# Antibody replacements on the strand face of NapD

One tyrosine stood out on the modelled binding surface of the chaperone NapD: it lay on a strand, ringed by side chains from all three VH loops of the starting antibody Fv. The structures and outcomes here were all computed by a prediction model, and none was measured in an assay.

Target: MNIFSMVIRAVPDHMEDVKAAVLAVPGVELHLEHEGRLIITIEDVPGVRSSDLLKQIQDIPHIASATLAYEYCDEEMPPPPSVKSKKSEERLS

Starting Fv: VH: QVQLVQSGAEVKKPGASVKVSCKAFGYTFTDYPIHWVRQAPGQGLEWVGWILPDRGATNYAQKFQGRVTMTRDTSISTAYMELSRLRSDDTAVYYCARFDMLFLKFDIWGQGTMVTVSS VL: DIQMTQSPSSVSASVGDRVTIACRASESVYNELNWYQQRPGKAPQLLIYAADSLESGVPSRFSGSGSGTDFTLTINSLQPEDFATYYCQQAQQQPTTFGGGTKLEIK

This is the structural model for those sequences.
Amino acid sequence: MNIFSMVIRAVPDHMEDVKAAVLAVPGVELHLEHEGRLIITIEDVPGVRSSDLLKQIQDIPHIASATLAYEYCDEEMPPPPSVKSKKSEERLS
Amino acid sequence: QVQLVQSGAEVKKPGASVKVSCKAFGYTFTDYPIHWVRQAPGQGLEWVGWILPDRGATNYAQKFQGRVTMTRDTSISTAYMELSRLRSDDTAVYYCARFDMLFLKFDIWGQGTMVTVSS
Amino acid sequence: DIQMTQSPSSVSASVGDRVTIACRASESVYNELNWYQQRPGKAPQLLIYAADSLESGVPSRFSGSGSGTDFTLTINSLQPEDFATYYCQQAQQQPTTFGGGTKLEIK
């Protein structure tokens, strides 16, 4: 199972509508939110090409940038990505 | 204070291997990717690859595939880069750098490790 | 891979001058463009991230601008410690890539 770590920047004043739209995409999990930026993971979902999921996110209105930071294969239970900040984890829970 | 401290300079013969260490201080080692970047004398910066310390996942630049191995020991907050089958054009300073994924930047760099490959 | 082209490759200037350094990406990197300073014999140090955001502790005489493919680093009122090599780096797409560098020398 492939895991994709992405950083999403929202256009200013649009963070909440971007966040809602991003979380509606299949396989997405939010790990960090800070200063107009979201760190998410996307699980590789059978029957959906990862290029289609990435395009779906990039097409969300008011995204300033969407960056694929890391892609890796997780052979064990899928944990949160290693790239999140501990300070921001507390804000998500 | 937050810093990365690398192992000392190495002199090697062609065909040998070198393993450079990068120890993290002042932050949670497993929370940040570590990248390796090298710089030949008088030249620019060249990306070698990355390691995700919490899981050990890696990715290498194509030119180093099959010759580079990146590992880590989370119990001592240390990343390693091993380069094998050394040749003279591997002579460079090798840097480790912490990647801040939130802002997509290399915010902390190690001091560099000079690796000299000569006959 | 995204190719990063810096210009000029070197520039001579005097203390107090205003210097600009250009960086061009082979395709859009949006605003995910960083600038680093490297003094002789030292590791690179981050100056600017996200095209125009100043890293903490970096003097305000440094500024960045641009988006898409064309970016500029500006140094106002050059100081003796600013004579160094400057690199741009795109963080939009893996593999991350660096410009060839611009060496800033004392006139």

Numbering is sequential along each chain, and antibody residues carry VH or VL. The tyrosine was NapD Y70. Nearby, CDR-H3 covered NapD V7, L32 and I39, while VL made polar contacts with NapD R9 and the strand from S65 to A69. This Fv was the first lead.

## VH P33->D and VH M101->D

VH P33 in CDR-H1 rested on NapD Y70, and VH M101 in CDR-H3 touched NapD S5, V7, A69 and Y70. Per the model, binding fell sharply with both replaced. No reliable pose emerged, plausibly because carboxylates are costly to bury against a mostly nonpolar surface.

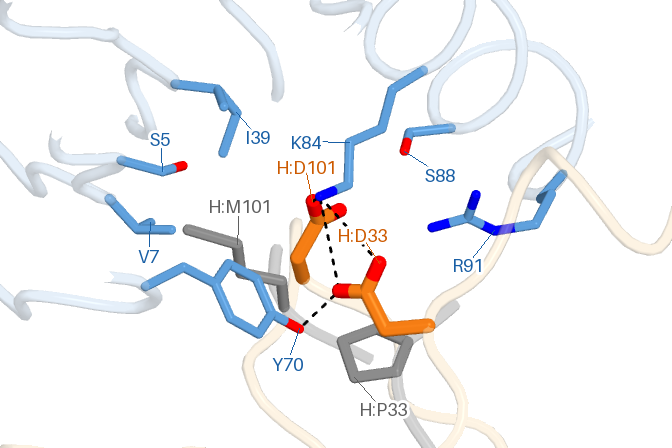
VH M101->D and VH P33->D near NapD V7, I39 and Y70, with old side chains gray, new ones orange and target residues blue. In every panel, a dashed line is a polar contact in that particular model; a bond that most other predictions lack is treated as absent in the text.

## VH P33->A and VH L52->M

Both original residues leaned on NapD Y70, and VH L52 in CDR-H2 also met NapD Y72. Relative to the current lead, the predicted interaction was weaker. The pose was uncertain, but the result suggests that shape mattered around these rings as well as hydrophobicity.

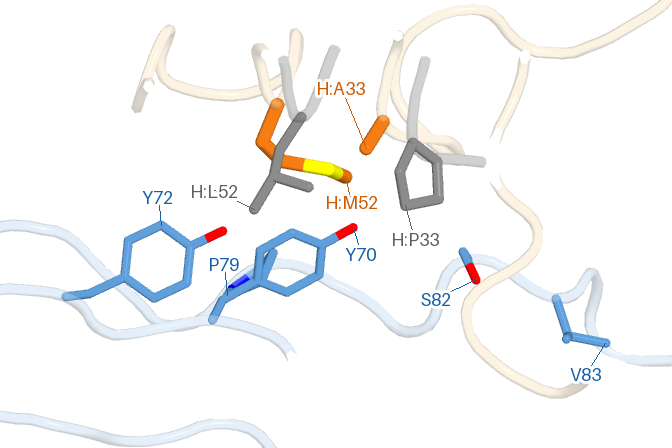
VH L52->M and VH P33->A beside NapD Y70 and Y72.

## VH D54->G and VL A50->L

VH D54 in CDR-H2 had no steady partner, and VL A50 in CDR-L2 grazed NapD R37. The modelled hold became much looser. With no dependable pose, a floppier loop from glycine or crowding from leucine remained guesses.

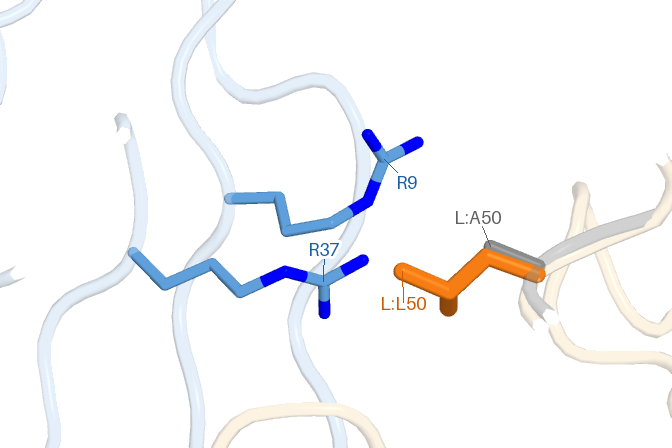
VL A50->L, overlaid on the earlier pose, near NapD R9 and R37.

## VH W50->Y and VH L102->F

VH W50 in CDR-H2 lay against NapD Y70. VH L102 in CDR-H3 nestled among NapD L32, H34, R37 and I39, with a backbone hydrogen bond to that arginine. These replacements were predicted to hinder binding severely. The candidate could not be placed confidently; perhaps phenylalanine fitted the leucine's niche poorly, or tyrosine covered less than tryptophan.

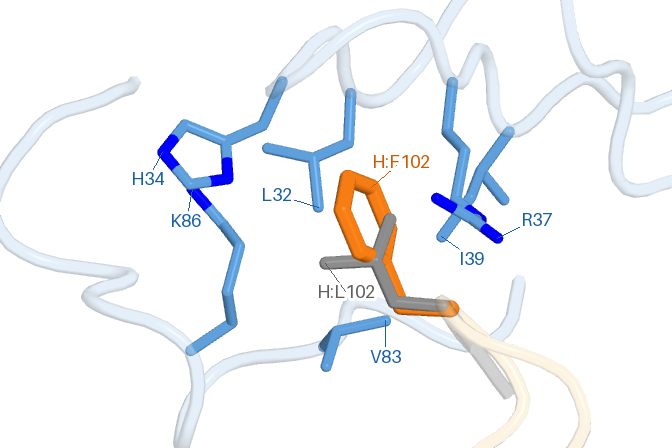
VH L102->F among NapD L32, H34, R37 and I39.

## VH D31->N and VH H35->Y

In CDR-H1, VH D31 brushed NapD K84 and VH H35 hydrogen-bonded to NapD Y70. With both replaced, the Fv was expected to bind much more loosely. Its pose was unresolved, though the larger ring may have crowded the target's tyrosine.

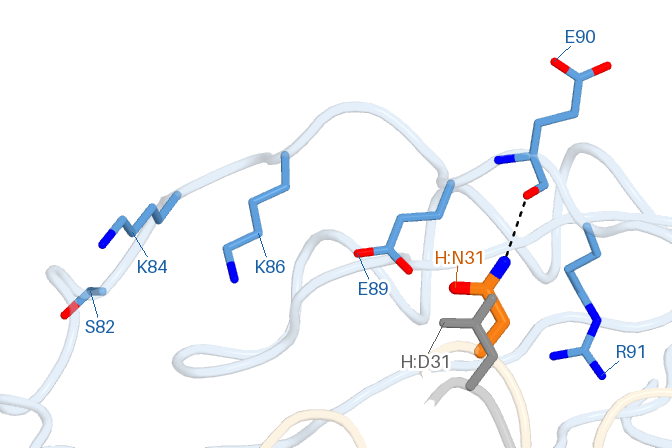
VH D31->N near NapD S82, K84 and K86.

## VH D54->R

This candidate changed only VH D54, which lacked a lasting target contact. By the prediction, arginine probably impaired binding. No trustworthy pose resulted, and the contacts did not explain the loss.

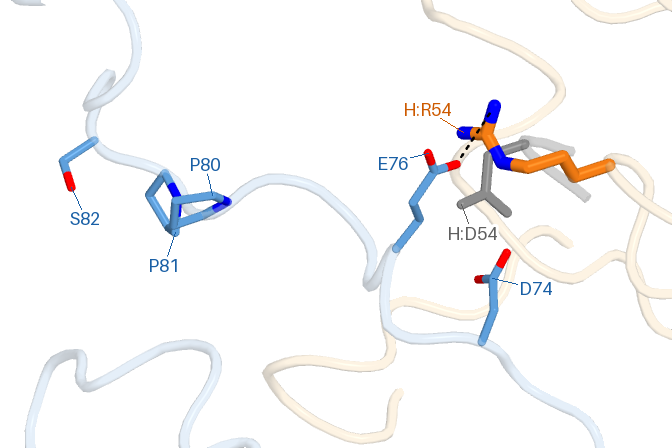
VH D54->R near NapD D74, E76 and P80.

## VH L102->E and VL Q92->V

VH L102 occupied the niche by NapD L32 and I39, while VL Q92 in CDR-L3 hydrogen-bonded to NapD T67 and the A66 backbone. Computed binding dropped far below the current lead's. There was no convincing pose, and either replacement could have been responsible: glutamate brings charge to a greasy spot, and valine's side chain cannot hydrogen-bond.

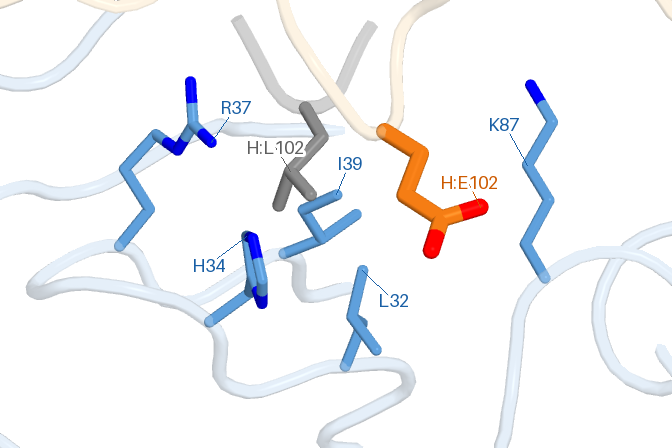
VH L102->E beside NapD L32, H34, R37 and I39.

## VH D31->N and VH F99->L

VH D31 only skimmed NapD K84, whereas VH F99 in CDR-H3 pressed on NapD Y70. The pair made the modelled interaction much weaker and left the pose in doubt. Lost aromatic packing is one reading, but VH D31->N had now appeared in two poor candidates and could not be cleared.

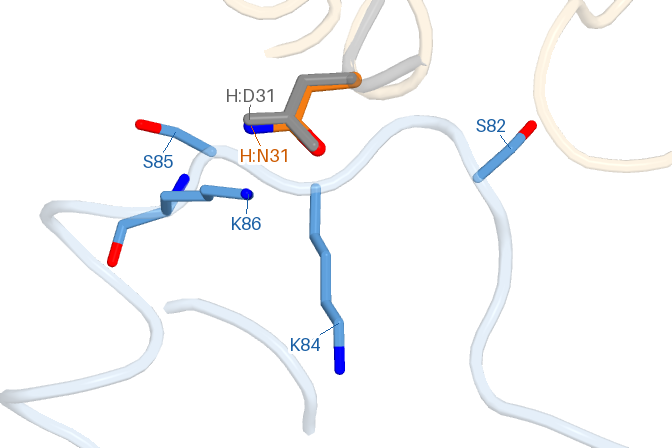
VH D31->N, superimposed on the earlier pose, near NapD K84 and K86.

## VH F103->W and VL N31->E

VH F103 in CDR-H3 sat against NapD H34 and R37, and VL N31 in CDR-L1 hydrogen-bonded to NapD R9. The predicted hold tightened, and this candidate became the current lead.

VH W103 now lay on NapD E35 and R37, and VL E31 formed a salt bridge with NapD R9. Elsewhere, VL E32 gained a salt bridge to NapD R37, VL Q92 packed against NapD T67, and VH R55 reached NapD P78. A broad ring and a carboxylate are both natural partners for arginine, so either or both may have helped.

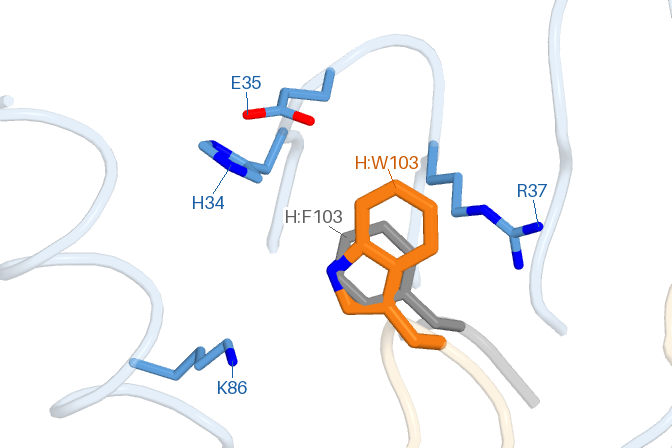
VH F103->W beside NapD H34, E35 and R37.

## VH R55->M and VH L104->Q

In the current lead, VH R55 in CDR-H2 ran along NapD Y72 and P78 to P80, hydrogen-bonding to the backbone of the proline stretch. VH L104 in CDR-H3 covered NapD V7 and T67. Replacing both greatly hindered modelled binding. No firm pose was obtained; methionine presumably forfeited the hydrogen bonds, while glutamine made a nonpolar contact polar.

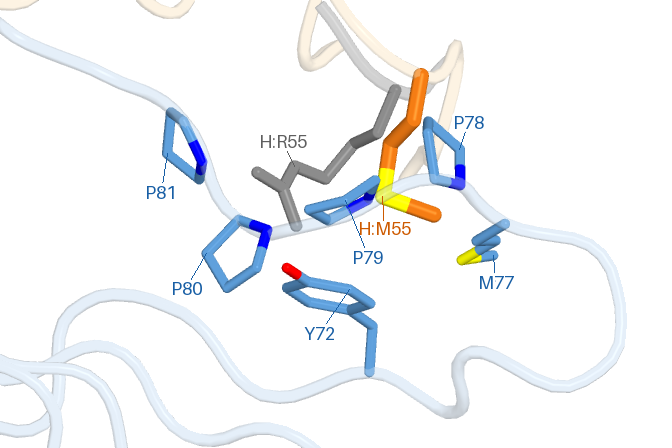
VH R55->M, laid onto the earlier pose, near NapD Y72, P78 and P79.

## VL Q94->L

VL Q94 in CDR-L3 hydrogen-bonded to the backbone of NapD A69. With leucine there, the Fv was predicted to bind far more loosely. Although the pose was unreliable, this lone replacement suggests that the strand's backbone needed a polar partner.

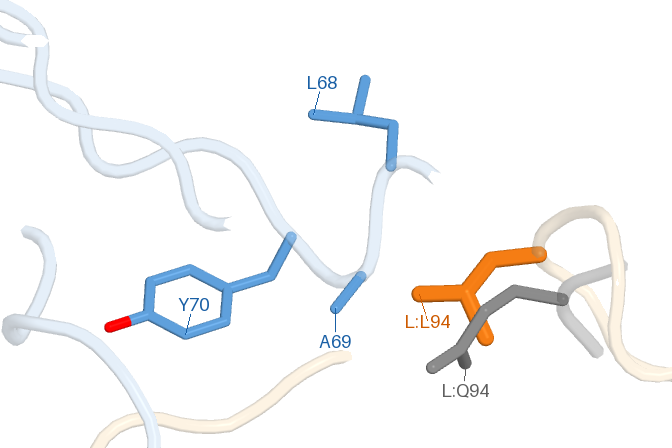
VL Q94->L beside NapD L68, A69 and Y70.

## VH M101->V

VH M101 now spanned NapD S5, V7, I39, A69 and Y70. Valine probably improved binding, according to the model, and was carried forward.

VH V101 touched just NapD I39 and Y70, and both VH H35 and VH F99 lost their contacts with that tyrosine. Fewer contacts do not explain a gain. A compact, less flexible side chain may have suited the loop while staying nonpolar, unlike the earlier aspartate.

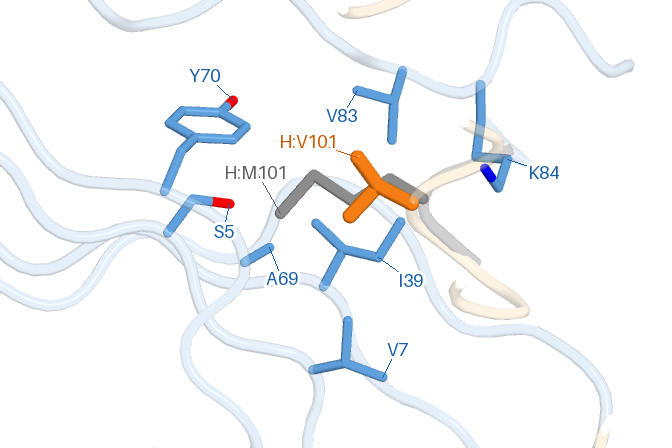
VH M101->V near NapD V7, I39, A69 and Y70.

## VH Y32->K and VH D100->E

Neither VH Y32 in CDR-H1 nor VH D100 in CDR-H3 touched NapD consistently. Predicted binding moved upward, and both replacements joined the current lead. The new residues found no steady partners either, but the pose shifted and VH V101 left NapD Y70. The benefit may have been indirect, through loop conformation.

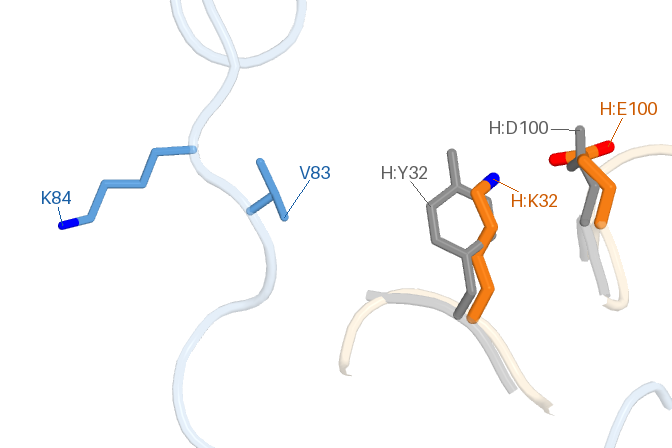
VH D100->E and VH Y32->K with NapD V83 and K84.

## VL A50->E and VL A91->T

VL A50 made glancing contact with NapD R37, as did VL A91 in CDR-L3 with NapD T67. Against the current lead, the computed interaction was much weaker.

VL E50 formed salt bridges with NapD R9 and R37, and VL T91 stayed marginal. However, VL E32 lost its bridge to NapD R37, and VL Y30 and VL E31 lost their packing on NapD S65 and R9, respectively. The added carboxylate may have competed for arginines that already had partners.

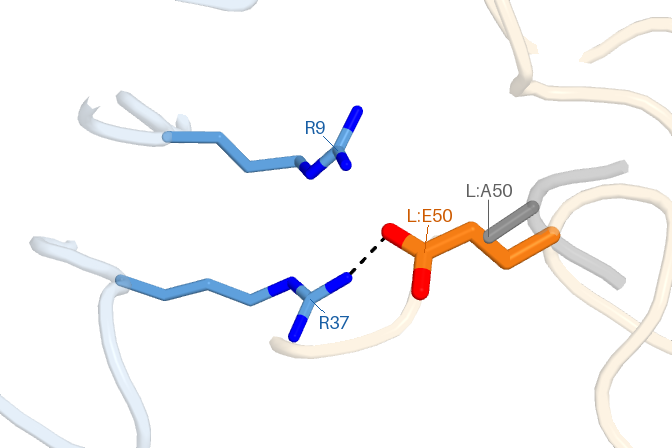
VL A50->E beside NapD R9 and R37.

## VH W50->R and VH R55->K

VH W50 rested on NapD Y70, while VH R55 now packed against and hydrogen-bonded to NapD Y72 and formed a salt bridge with NapD D74. The modelled grip loosened.

VH R50 traded ring packing for a hydrogen bond to the NapD E71 backbone, and VH K55 kept only the packing on NapD Y72. These losses apparently outweighed added contacts from VH V101 to NapD Y70 and from VH L104 to NapD A69.

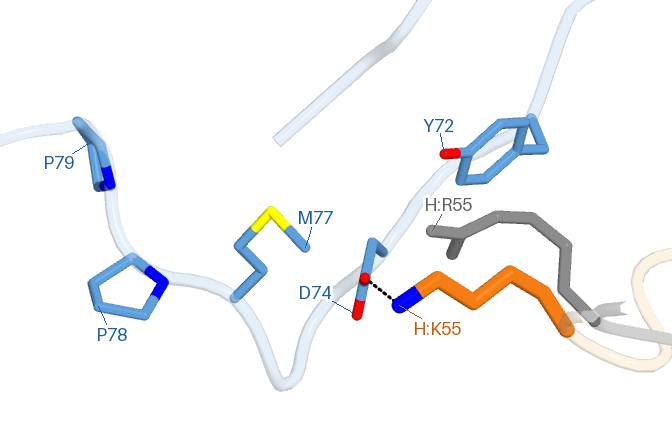
VH R55->K near NapD Y72 and D74.

## VH A57->F and VL Y30->V

VH A57 in CDR-H2 touched NapD Y72, and VL Y30 in CDR-L1 lay on NapD S65. The model indicated that these replacements impaired binding badly. Both new residues kept those partners, but VH R55 lost hold of NapD Y72, and VL Q92 no longer packed on NapD T67. Phenylalanine may have displaced the neighbouring arginine.

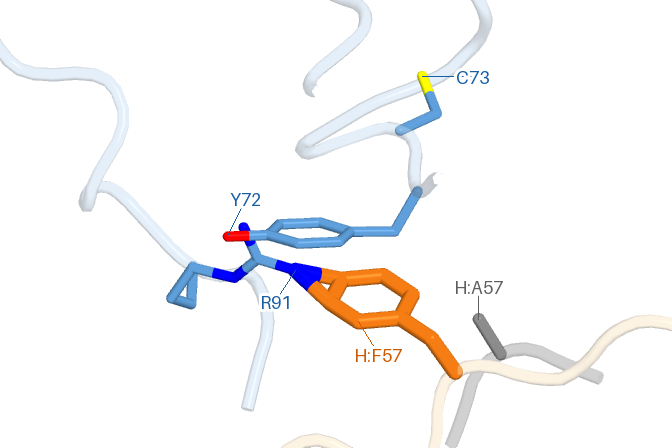
VH A57->F beside NapD Y72 and C73.

## The resulting Fv and what NapD wants

The best design carried VH Y32->K, VH D100->E, VH M101->V, VH F103->W and VL N31->E. Its predicted binding ranked far above the starting Fv's, with a confidently modelled interface.

Final Fv: VH: QVQLVQSGAEVKKPGASVKVSCKAFGYTFTDKPIHWVRQAPGQGLEWVGWILPDRGATNYAQKFQGRVTMTRDTSISTAYMELSRLRSDDTAVYYCARFEVLWLKFDIWGQGTMVTVSS VL: DIQMTQSPSSVSASVGDRVTIACRASESVYEELNWYQQRPGKAPQLLIYAADSLESGVPSRFSGSGSGTDFTLTINSLQPEDFATYYCQQAQQQPTTFGGGTKLEIK

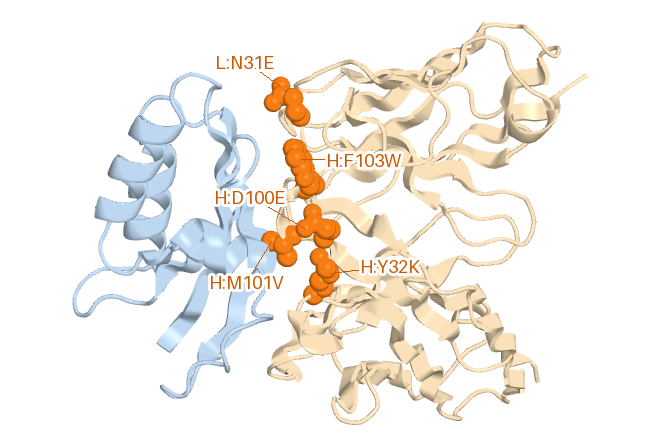
The whole complex, with NapD pale blue, the Fv pale orange and side chains that differ from the start as orange spheres.

The predictions favor close nonpolar packing around NapD Y70 and Y72, supplied by VH P33, VH W50, VH L52 and a small VH A57, with VH R55 reaching NapD D74. In CDR-H3 they favor compact valine at VH 101, leucines at VH 102 and VH 104, and tryptophan at VH 103 against NapD R37. On the polar side, they favor glutamates at VL 31 and VL 32 for NapD R9 and R37, and glutamines at VL 92 and VL 94 for the backbone of NapD A66 and A69.

They argue against charge in the nonpolar contacts, extra bulk at VH 57 or VL 50, replacing VH D54, and giving up the hydrogen bonds to the strand. Most replacements came in pairs, so the evidence is most direct for VH 54, VH 101 and VL 94, which were each changed alone.